The target is a bacterial phosphoribosyl-AMP cyclohydrolase.

Target sequence: MIKIDWKKQGGLLPAIAQDVETKEVLMLAYVNKDALRLSFETGYAHYYSRSRDQLWKKGETSGHLQKIVSVFLDCDGDTILYLVNQTGAACHTGERTCFFTRLEDVGESDT

Starting nanobody, numbered sequentially along the chain: QVQLQESGGGLVQAGGSLRLSCTTSGLTSKLNVVSWFRQAPGEEREFVGAISRSNGDTDYADSVKGRFTISRDNAKNTFYLQMNSLKTEDTAVYYCAAAYVLLGYSEEDFRYWGQGTQVTVSS

The two are predicted to dock like this:
Amino acid sequence: MIKIDWKKQGGLLPAIAQDVETKEVLMLAYVNKDALRLSFETGYAHYYSRSRDQLWKKGETSGHLQKIVSVFLDCDGDTILYLVNQTGAACHTGERTCFFTRLEDVGESDT
Amino acid sequence: QVQLQESGGGLVQAGGSLRLSCTTSGLTSKLNVVSWFRQAPGEEREFVGAISRSNGDTDYADSVKGRFTISRDNAKNTFYLQMNSLKTEDTAVYYCAAAYVLLGYSEEDFRYWGQGTQVTVSS
Repeated sequence: MIKIDWKKQGGLLPAIAQDVETKEVLMLAYVNKDALRLSFETGYAHYYSRSRDQLWKKGETSGHLQKIVSVFLDCDGDTILYLVNQTGAACHTGERTCFFTRLEDVGESDT
Repeated sequence: QVQLQESGGGLVQAGGSLRLSCTTSGLTSKLNVVSWFRQAPGEEREFVGAISRSNGDTDYADSVKGRFTISRDNAKNTFYLQMNSLKTEDTAVYYCAAAYVLLGYSEEDFRYWGQGTQVTVSS
């Protein structure tokens, strides 16, 4: 049974949200135990904000909710993947994903 | 509505064996972890062991490894705790509990609980 070592991780794990239909990586944020528990209980992605020291339900105010289809733990047990149905934009800027700024071309990719 | 009911508790001599049952109803496929906890008088509930419903993987507290075994009977929606080589320090109320995923080994990591069954190990 793969287990999360919360002490080693300082109580937080990174969590990636990926659109289940388009396969776009939507965003990365963090979860503590409570955030992850709420995600399983409600079926909607929850995260933990270090800067605000609080749990938050993605899209609760904007309506841009992330309905969870599947949750994965990576092979080392230190990263969460939420496969979601994303309503509207995932980024607070209004962009579909938070990964919209290109730094440099390192190879050609067709998506 | 998720329901868990323990049975099989009783009085047993040290060195003896006892099997507890946890009969479940309303366990959805999302509730993947079934666990046993115990609580001695004046103590917090202590993790004993867990089993994954999806693949049968088990995990045990160090204090019971090699003596206790968790198993399941899918046809009866029942989980078992086989306790061998019992010691007086195993005396406690035993609870079964369920969670969506094994997030940790503390009472607060589990959402659904049975009523408990008393196990008393006499010397």

All structures and binding outcomes described here are predicted from modelled complexes, not measured.

## Mutant 1: D109R/R111P

With D109R/R111P, the binder is predicted to bind the target less readily. In the parent sequence, CDR3 residue Asp109 forms salt bridges with the target's helical Lys33 and Arg37, while Arg111 pairs with the target's Glu41. The mutant cannot be placed reliably on the target. Charge reversal and a stiffened backbone are both plausible causes, and the parent is retained.

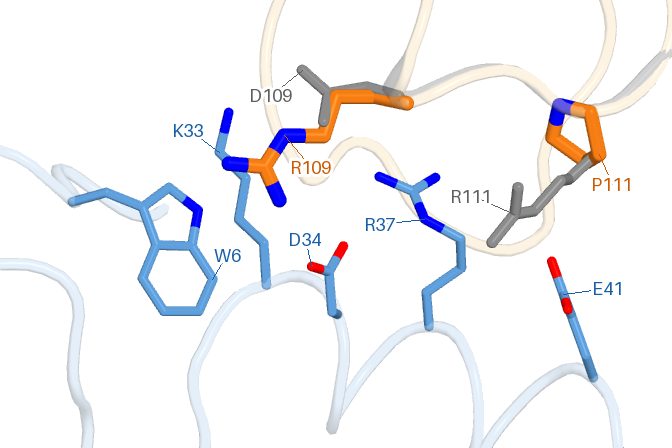
D109R/R111P laid onto the parent's pose near target Lys33, Arg37 and Glu41, with old side chains in gray, new ones in orange and target residues in blue. Throughout, dashed lines are the polar contacts of just the one model drawn; some don't hold up in repeat predictions, and the text doesn't count them.

## Mutant 2: Y100I/L103T

For Y100I/L103T, predicted binding deteriorates. In CDR3, Tyr100 lies against the target's Phe40 and Glu41, while Leu103 rests on target Leu36 and Arg37 and hydrogen-bonds through its backbone to target Trp6. No dependable binding mode emerges for the mutant, perhaps because the smaller side chains cover the helix less well.

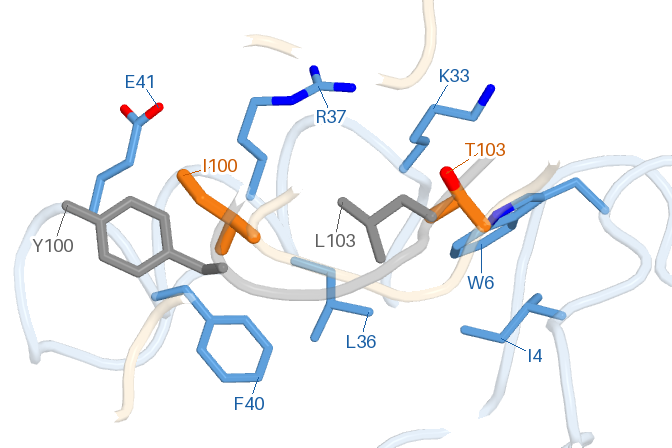
Y100I/L103T beside target Trp6, Leu36, Arg37, Phe40 and Glu41.

## Mutant 3: L103T

After L103T alone, the expected affinity is lower. The binder's position is again uncertain, so this edit is harmful even with Tyr100 intact. Threonine is shorter and more polar than leucine, and probably makes a poor partner for the target's Leu36.

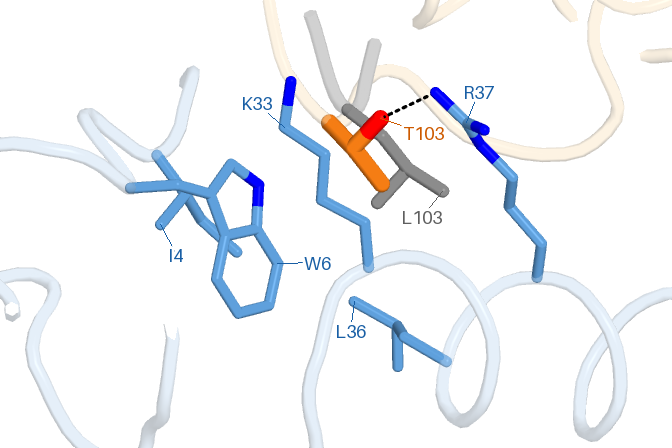
L103T beside target Trp6, Leu36 and Arg37.

## Mutant 4: D57P/L102F

Applied to the parent sequence, D57P/L102F strongly favors predicted binding. Both positions touch the target's Met1. In CDR2, Asp57 contacts it and hydrogen-bonds to its backbone, whereas Pro57 makes a backbone-to-backbone bond. In CDR3, Phe102 replaces leucine against the same methionine, whose flexible, sulfur-containing side chain generally suits aromatic rings.

The binder's Ser52 also comes into contact with Met1, and its Lys30 gains a hydrogen bond to the backbone of target Glu41. The gain cannot be divided between the edits, and both are carried forward.

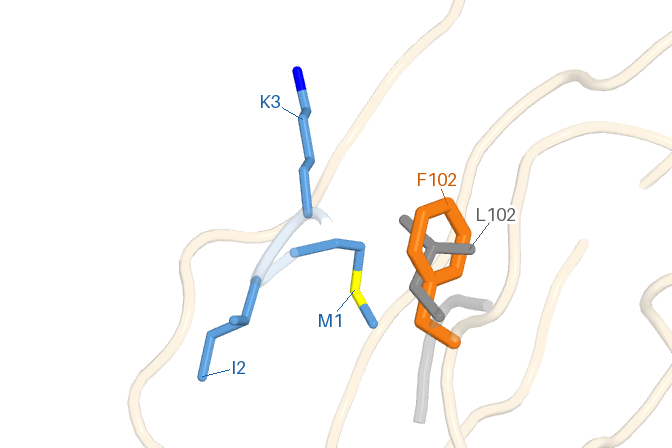
L102F beside target Met1, Ile2 and Lys3.

## Mutant 5: P57L/Y100R

The model indicates that P57L/Y100R greatly weakens the interface. The parent has Pro57 bonded to the backbone of target Met1 and Tyr100 against target Phe40 and Glu41, but the mutant yields no trustworthy complex. Arginine might pair with Glu41, yet it lacks tyrosine's aromatic ring and would sit near the target's positive Arg37. This mutant alone cannot show which edit is responsible.

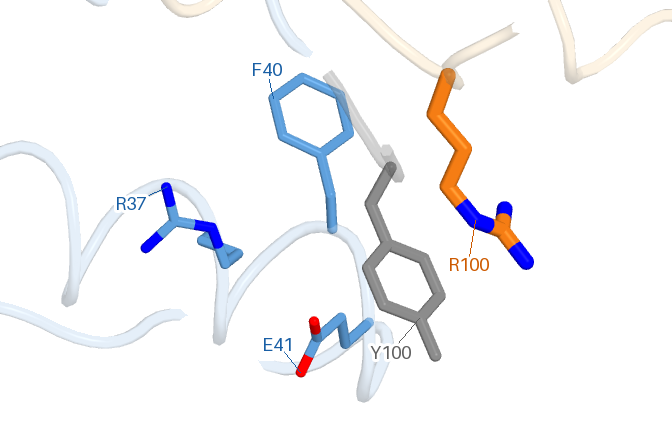
Y100R beside target Arg37, Phe40 and Glu41.

## Mutant 6: D59W

Carrying D59W, the binder is expected to bind far less readily. Asp59 in CDR2 touches the target's Met1 and forms a salt bridge with its Lys3. Tryptophan removes the charge and adds considerable bulk, either of which could explain why the model no longer settles on a binding mode.

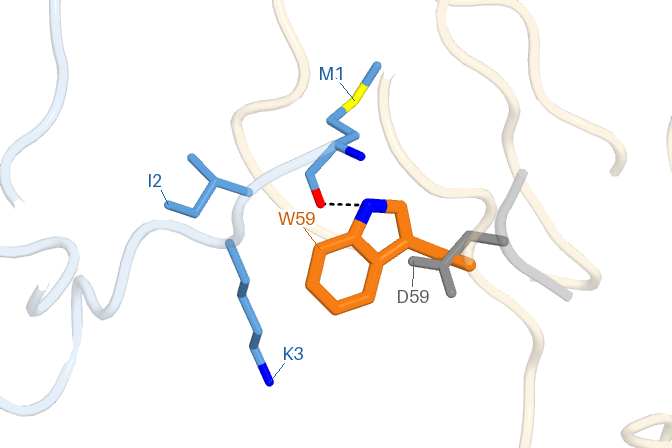
D59W beside target Met1, Ile2 and Lys3.

## Mutant 7: P57S

With P57S, predicted binding improves. Ser57 hydrogen-bonds to the backbone of target Met1, replacing proline's backbone-to-backbone bond. A small polar residue may meet the exposed end of the target chain more comfortably than a rigid ring does. The improvement comes although the binder's Lys30 loses its bond to target Glu41, and this mutant becomes the parent sequence.

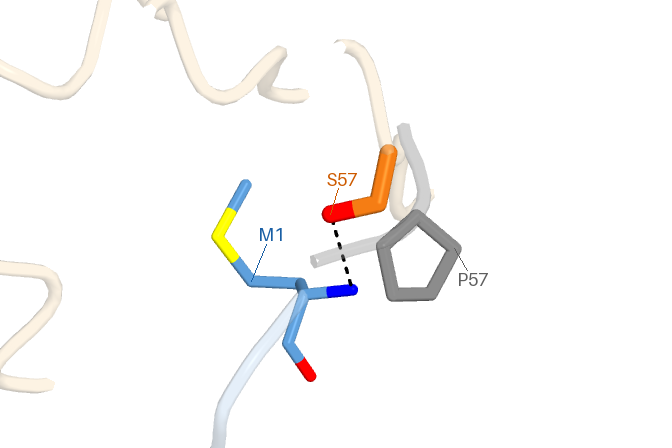
P57S beside target Met1.

## Mutant 8: Y105F/E108F

After Y105F/E108F, the computed affinity is much lower. Tyr105 in CDR3 hydrogen-bonds to the target's Lys3, whereas phenylalanine, lacking the hydroxyl, merely lies against it. The binder's Glu108 bonds through its backbone to target Arg37, but Phe108 makes no lasting contact. Both edits remove polar interactions with basic residues, and either may account for the decline.

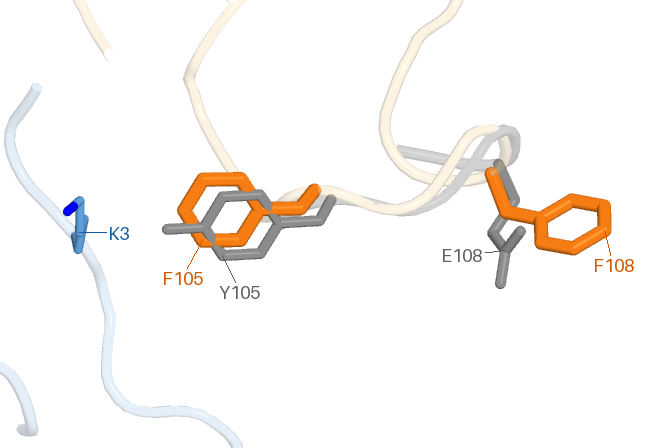
Y105F/E108F with target Lys3.

## Mutant 9: N32L/F102N

In the model, N32L/F102N strongly disfavors binding. Position 32 in CDR1 has no persistent target contact as either residue. Asn102 still touches target Met1 and adds a hydrogen bond to the backbone of target Ile2. Elsewhere, the binder's Leu103 gains a backbone bond to target Lys33, while Tyr105 loses its bond to target Lys3. The new bonds may be poor compensation for the aromatic ring, although an indirect effect of Leu32 cannot be excluded.

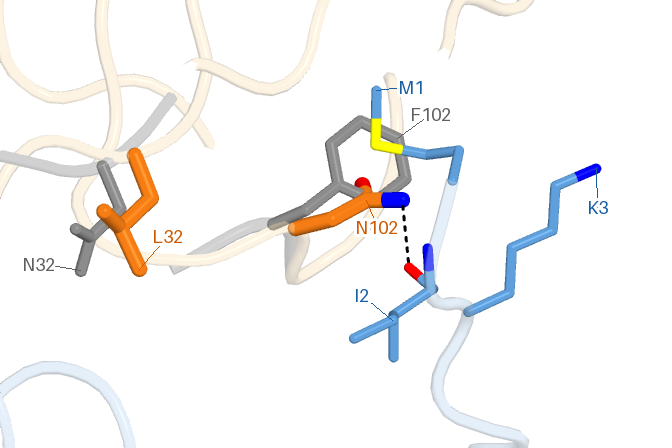
N32L/F102N with target Met1, Ile2 and Lys3.

## Mutant 10: D109P

The prediction for D109P is a greatly weakened interface. The parent's Asp109 lies against target Lys33 and forms a salt bridge with it, while the mutant has no reliable placement. Proline removes the negative charge and constrains CDR3, so the cost may be electrostatic, conformational or both.

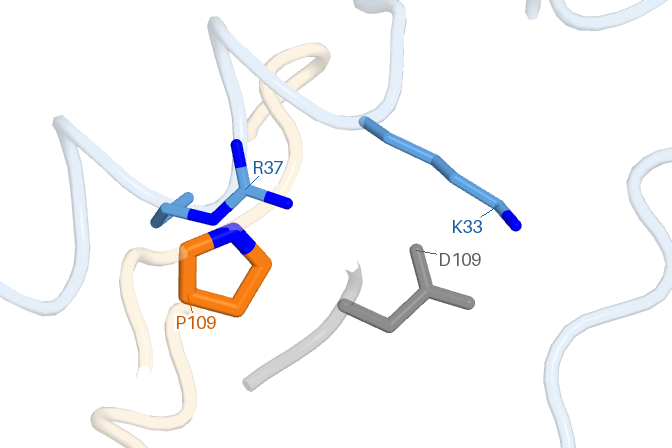
D109P laid onto the parent's pose beside target Lys33 and Arg37.

## Mutant 11: R111S

With R111S, the binder is predicted to bind more readily. Arg111's salt bridge with target Glu41 disappears, and Ser111 only grazes target Arg37. Meanwhile, the binder's Lys30 recovers its hydrogen bond to the Glu41 backbone. Removing a long cation near Arg37 may be worth more than the salt bridge, though the contacts do not establish this. The edit joins the parent sequence.

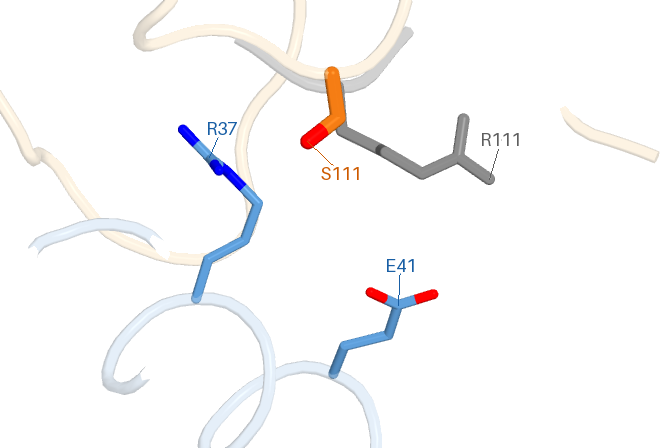
R111S beside target Arg37 and Glu41.

## Mutant 12: S57L

Under S57L, predicted binding holds about steady. Leucine trades serine's hydrogen bond for packing against target Met1, and the binder's Thr58 gains a backbone-to-backbone bond to that residue. These changes appear to balance, and the parent keeps Ser57. Tolerance of leucine here points to Y100R as the likelier problem in mutant 5, although the backgrounds differ.

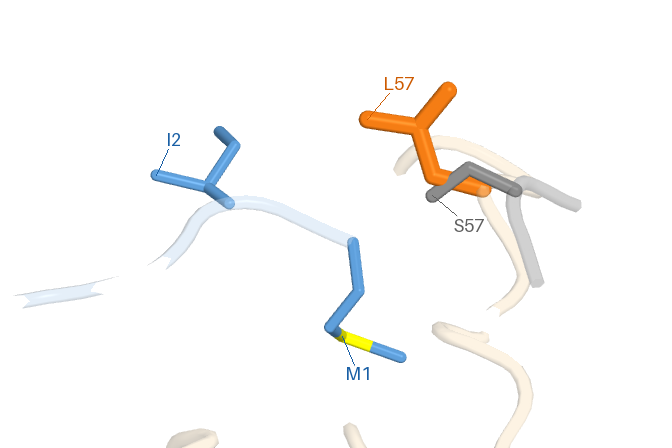
S57L beside target Met1 and Ile2.

## Mutant 13: S57R

After S57R, the expected affinity is far lower. Serine's hydrogen bond to the backbone of target Met1 is lost, and arginine makes only glancing contact. Unlike leucine, it offers little packing in exchange, and its positive charge may be unwelcome near the target's amino terminus and Lys3.

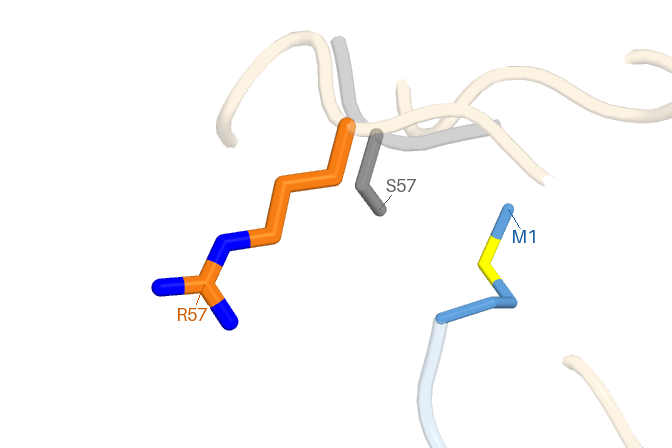
S57R beside target Met1.

## Mutant 14: I51V/F102W

Applied to the parent sequence, I51V/F102W disfavors computed binding. Ile51 in CDR2 brushes target Met1, while valine makes no consistent contact. Trp102 stays against Met1, but the binder's Ser57 exchanges its hydrogen bond for simple packing, and Asp59 no longer rests on the methionine. The larger ring may disturb this cluster, though its effect cannot be separated from that of I51V.

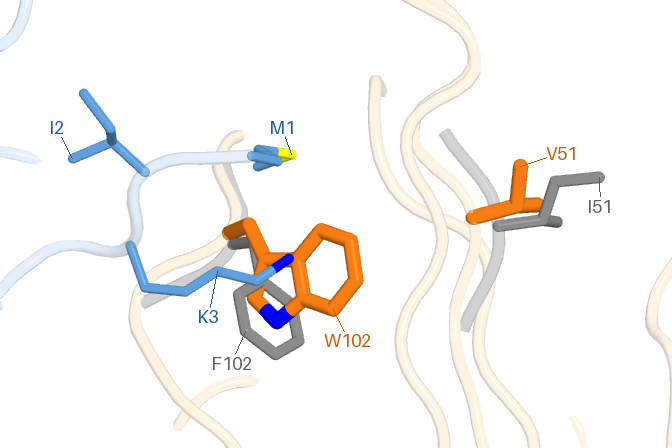
I51V/F102W with target Met1, Ile2 and Lys3.

## Mutant 15: F102V

The model suggests that F102V severely weakens the interface. Where Phe102 lies against target Met1, valine leaves the complex without a well-defined arrangement. Its short, branched side chain probably cannot cover the methionine, so hydrophobicity alone seems insufficient here.

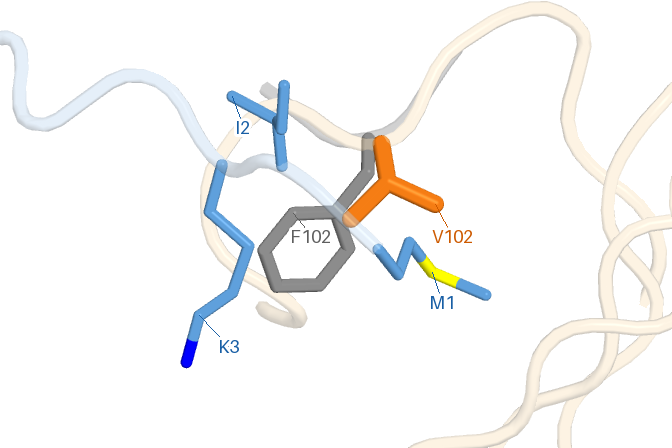
F102V beside target Met1, Ile2 and Lys3.

## Mutant 16: F102L

With F102L, the binder is expected to bind less readily. The restored leucine still contacts target Met1, but the binder's Ser57 loses its hydrogen bond to that residue's backbone. The penalty is milder than for valine, consistent with leucine's longer reach. This reversion isolates phenylalanine's advantage and suggests that it contributes to the gain in mutant 4.

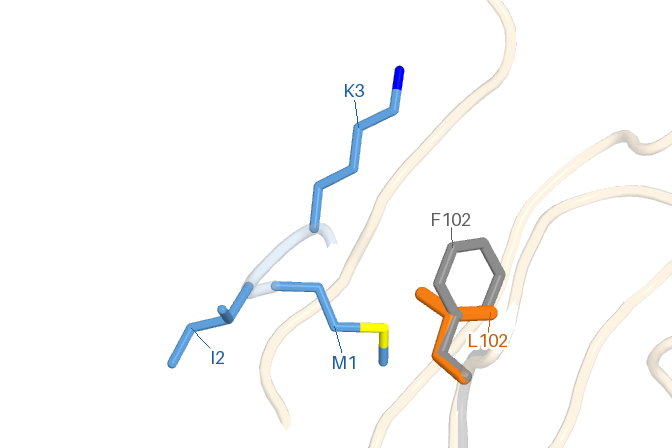
F102L beside target Met1, Ile2 and Lys3.

## Mutant 17: A50I

For A50I, predicted binding deteriorates sharply. Ala50 in CDR2 scarcely reaches target Met1, whereas isoleucine presses against it. The binder's Phe102 shifts from Met1 to target Ile4, and Val101 gains contact with target Leu36. Ser57 loses its hydrogen bond to Met1, and Asp59 its salt bridge to target Lys3. The added bulk appears to displace a better arrangement around the methionine.

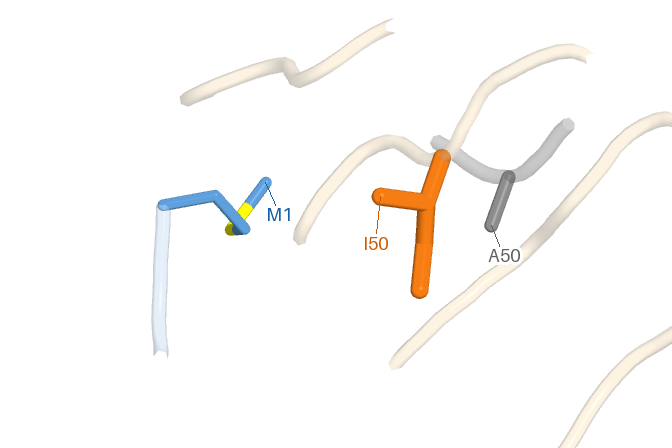
A50I beside target Met1.

## Mutant 18: D59T/D109R

After D59T/D109R, the computed affinity is much lower. The binder's Asp59 and Asp109 form salt bridges with target Lys3 and Lys33, respectively. The edits neutralize one charge and reverse the other, and no convincing complex results. Their separate costs are unknown, but the outcome agrees with the earlier edits at both positions.

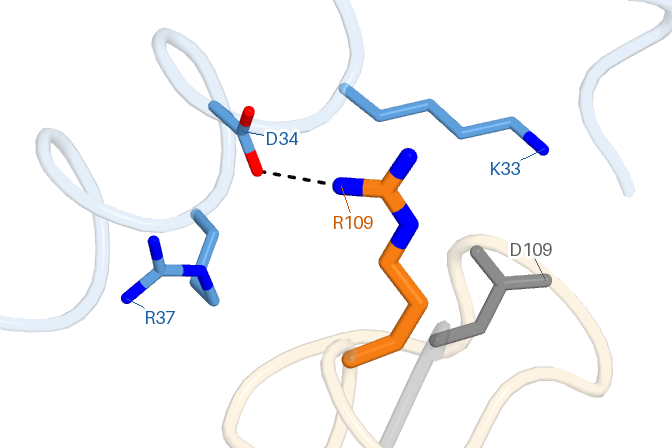
D109R beside target Lys33, Asp34 and Arg37.

## What the target wants from a binder

The best design overall is mutant 11, which differs from the start by D57S/L102F/R111S. It is predicted to bind far better, with a confidently modelled interface.

Final sequence: QVQLQESGGGLVQAGGSLRLSCTTSGLTSKLNVVSWFRQAPGEEREFVGAISRSNGSTDYADSVKGRFTISRDNAKNTFYLQMNSLKTEDTAVYYCAAAYVFLGYSEEDFSYWGQGTQVTVSS

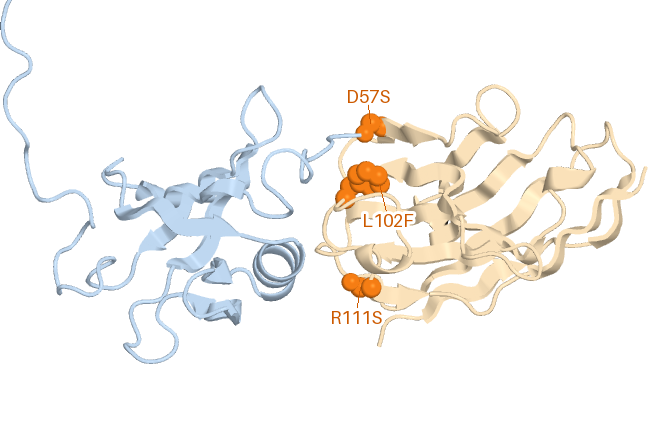
The whole final complex, with the target in pale blue, the binder in pale orange and side chains that differ from the start as orange spheres.

The predictions favor a close fit around the target's Met1, built from the binder's Ser52, Ser57, Asp59 and Phe102. Phenylalanine is the best residue tried at 102, and position 50 is better left small. Position 57 accepts serine for hydrogen bonding or leucine for packing.

Along the target's helix, the modelled interface relies on hydrophobic and aromatic CDR3 residues: Leu103 against Lys33 and Leu36, Val101 against Phe40, and Tyr100 against Glu41. Leu103 also bonds through its backbone to target Trp6, and the binder's Lys30 to the Glu41 backbone. Val101 and Lys30 are never edited, and Tyr100 only in pairs, so their requirements are less certain.

The predictions also favor acidic or polar partners for the target's lysines, with Asp59 and Tyr105 at Lys3 and Asp109 at Lys33. At binder position 111 they prefer serine to arginine, despite the lost salt bridge. They argue against replacing either aspartate, placing arginine at 57, adding bulk at 50, or shortening the side chains at 102 and 103.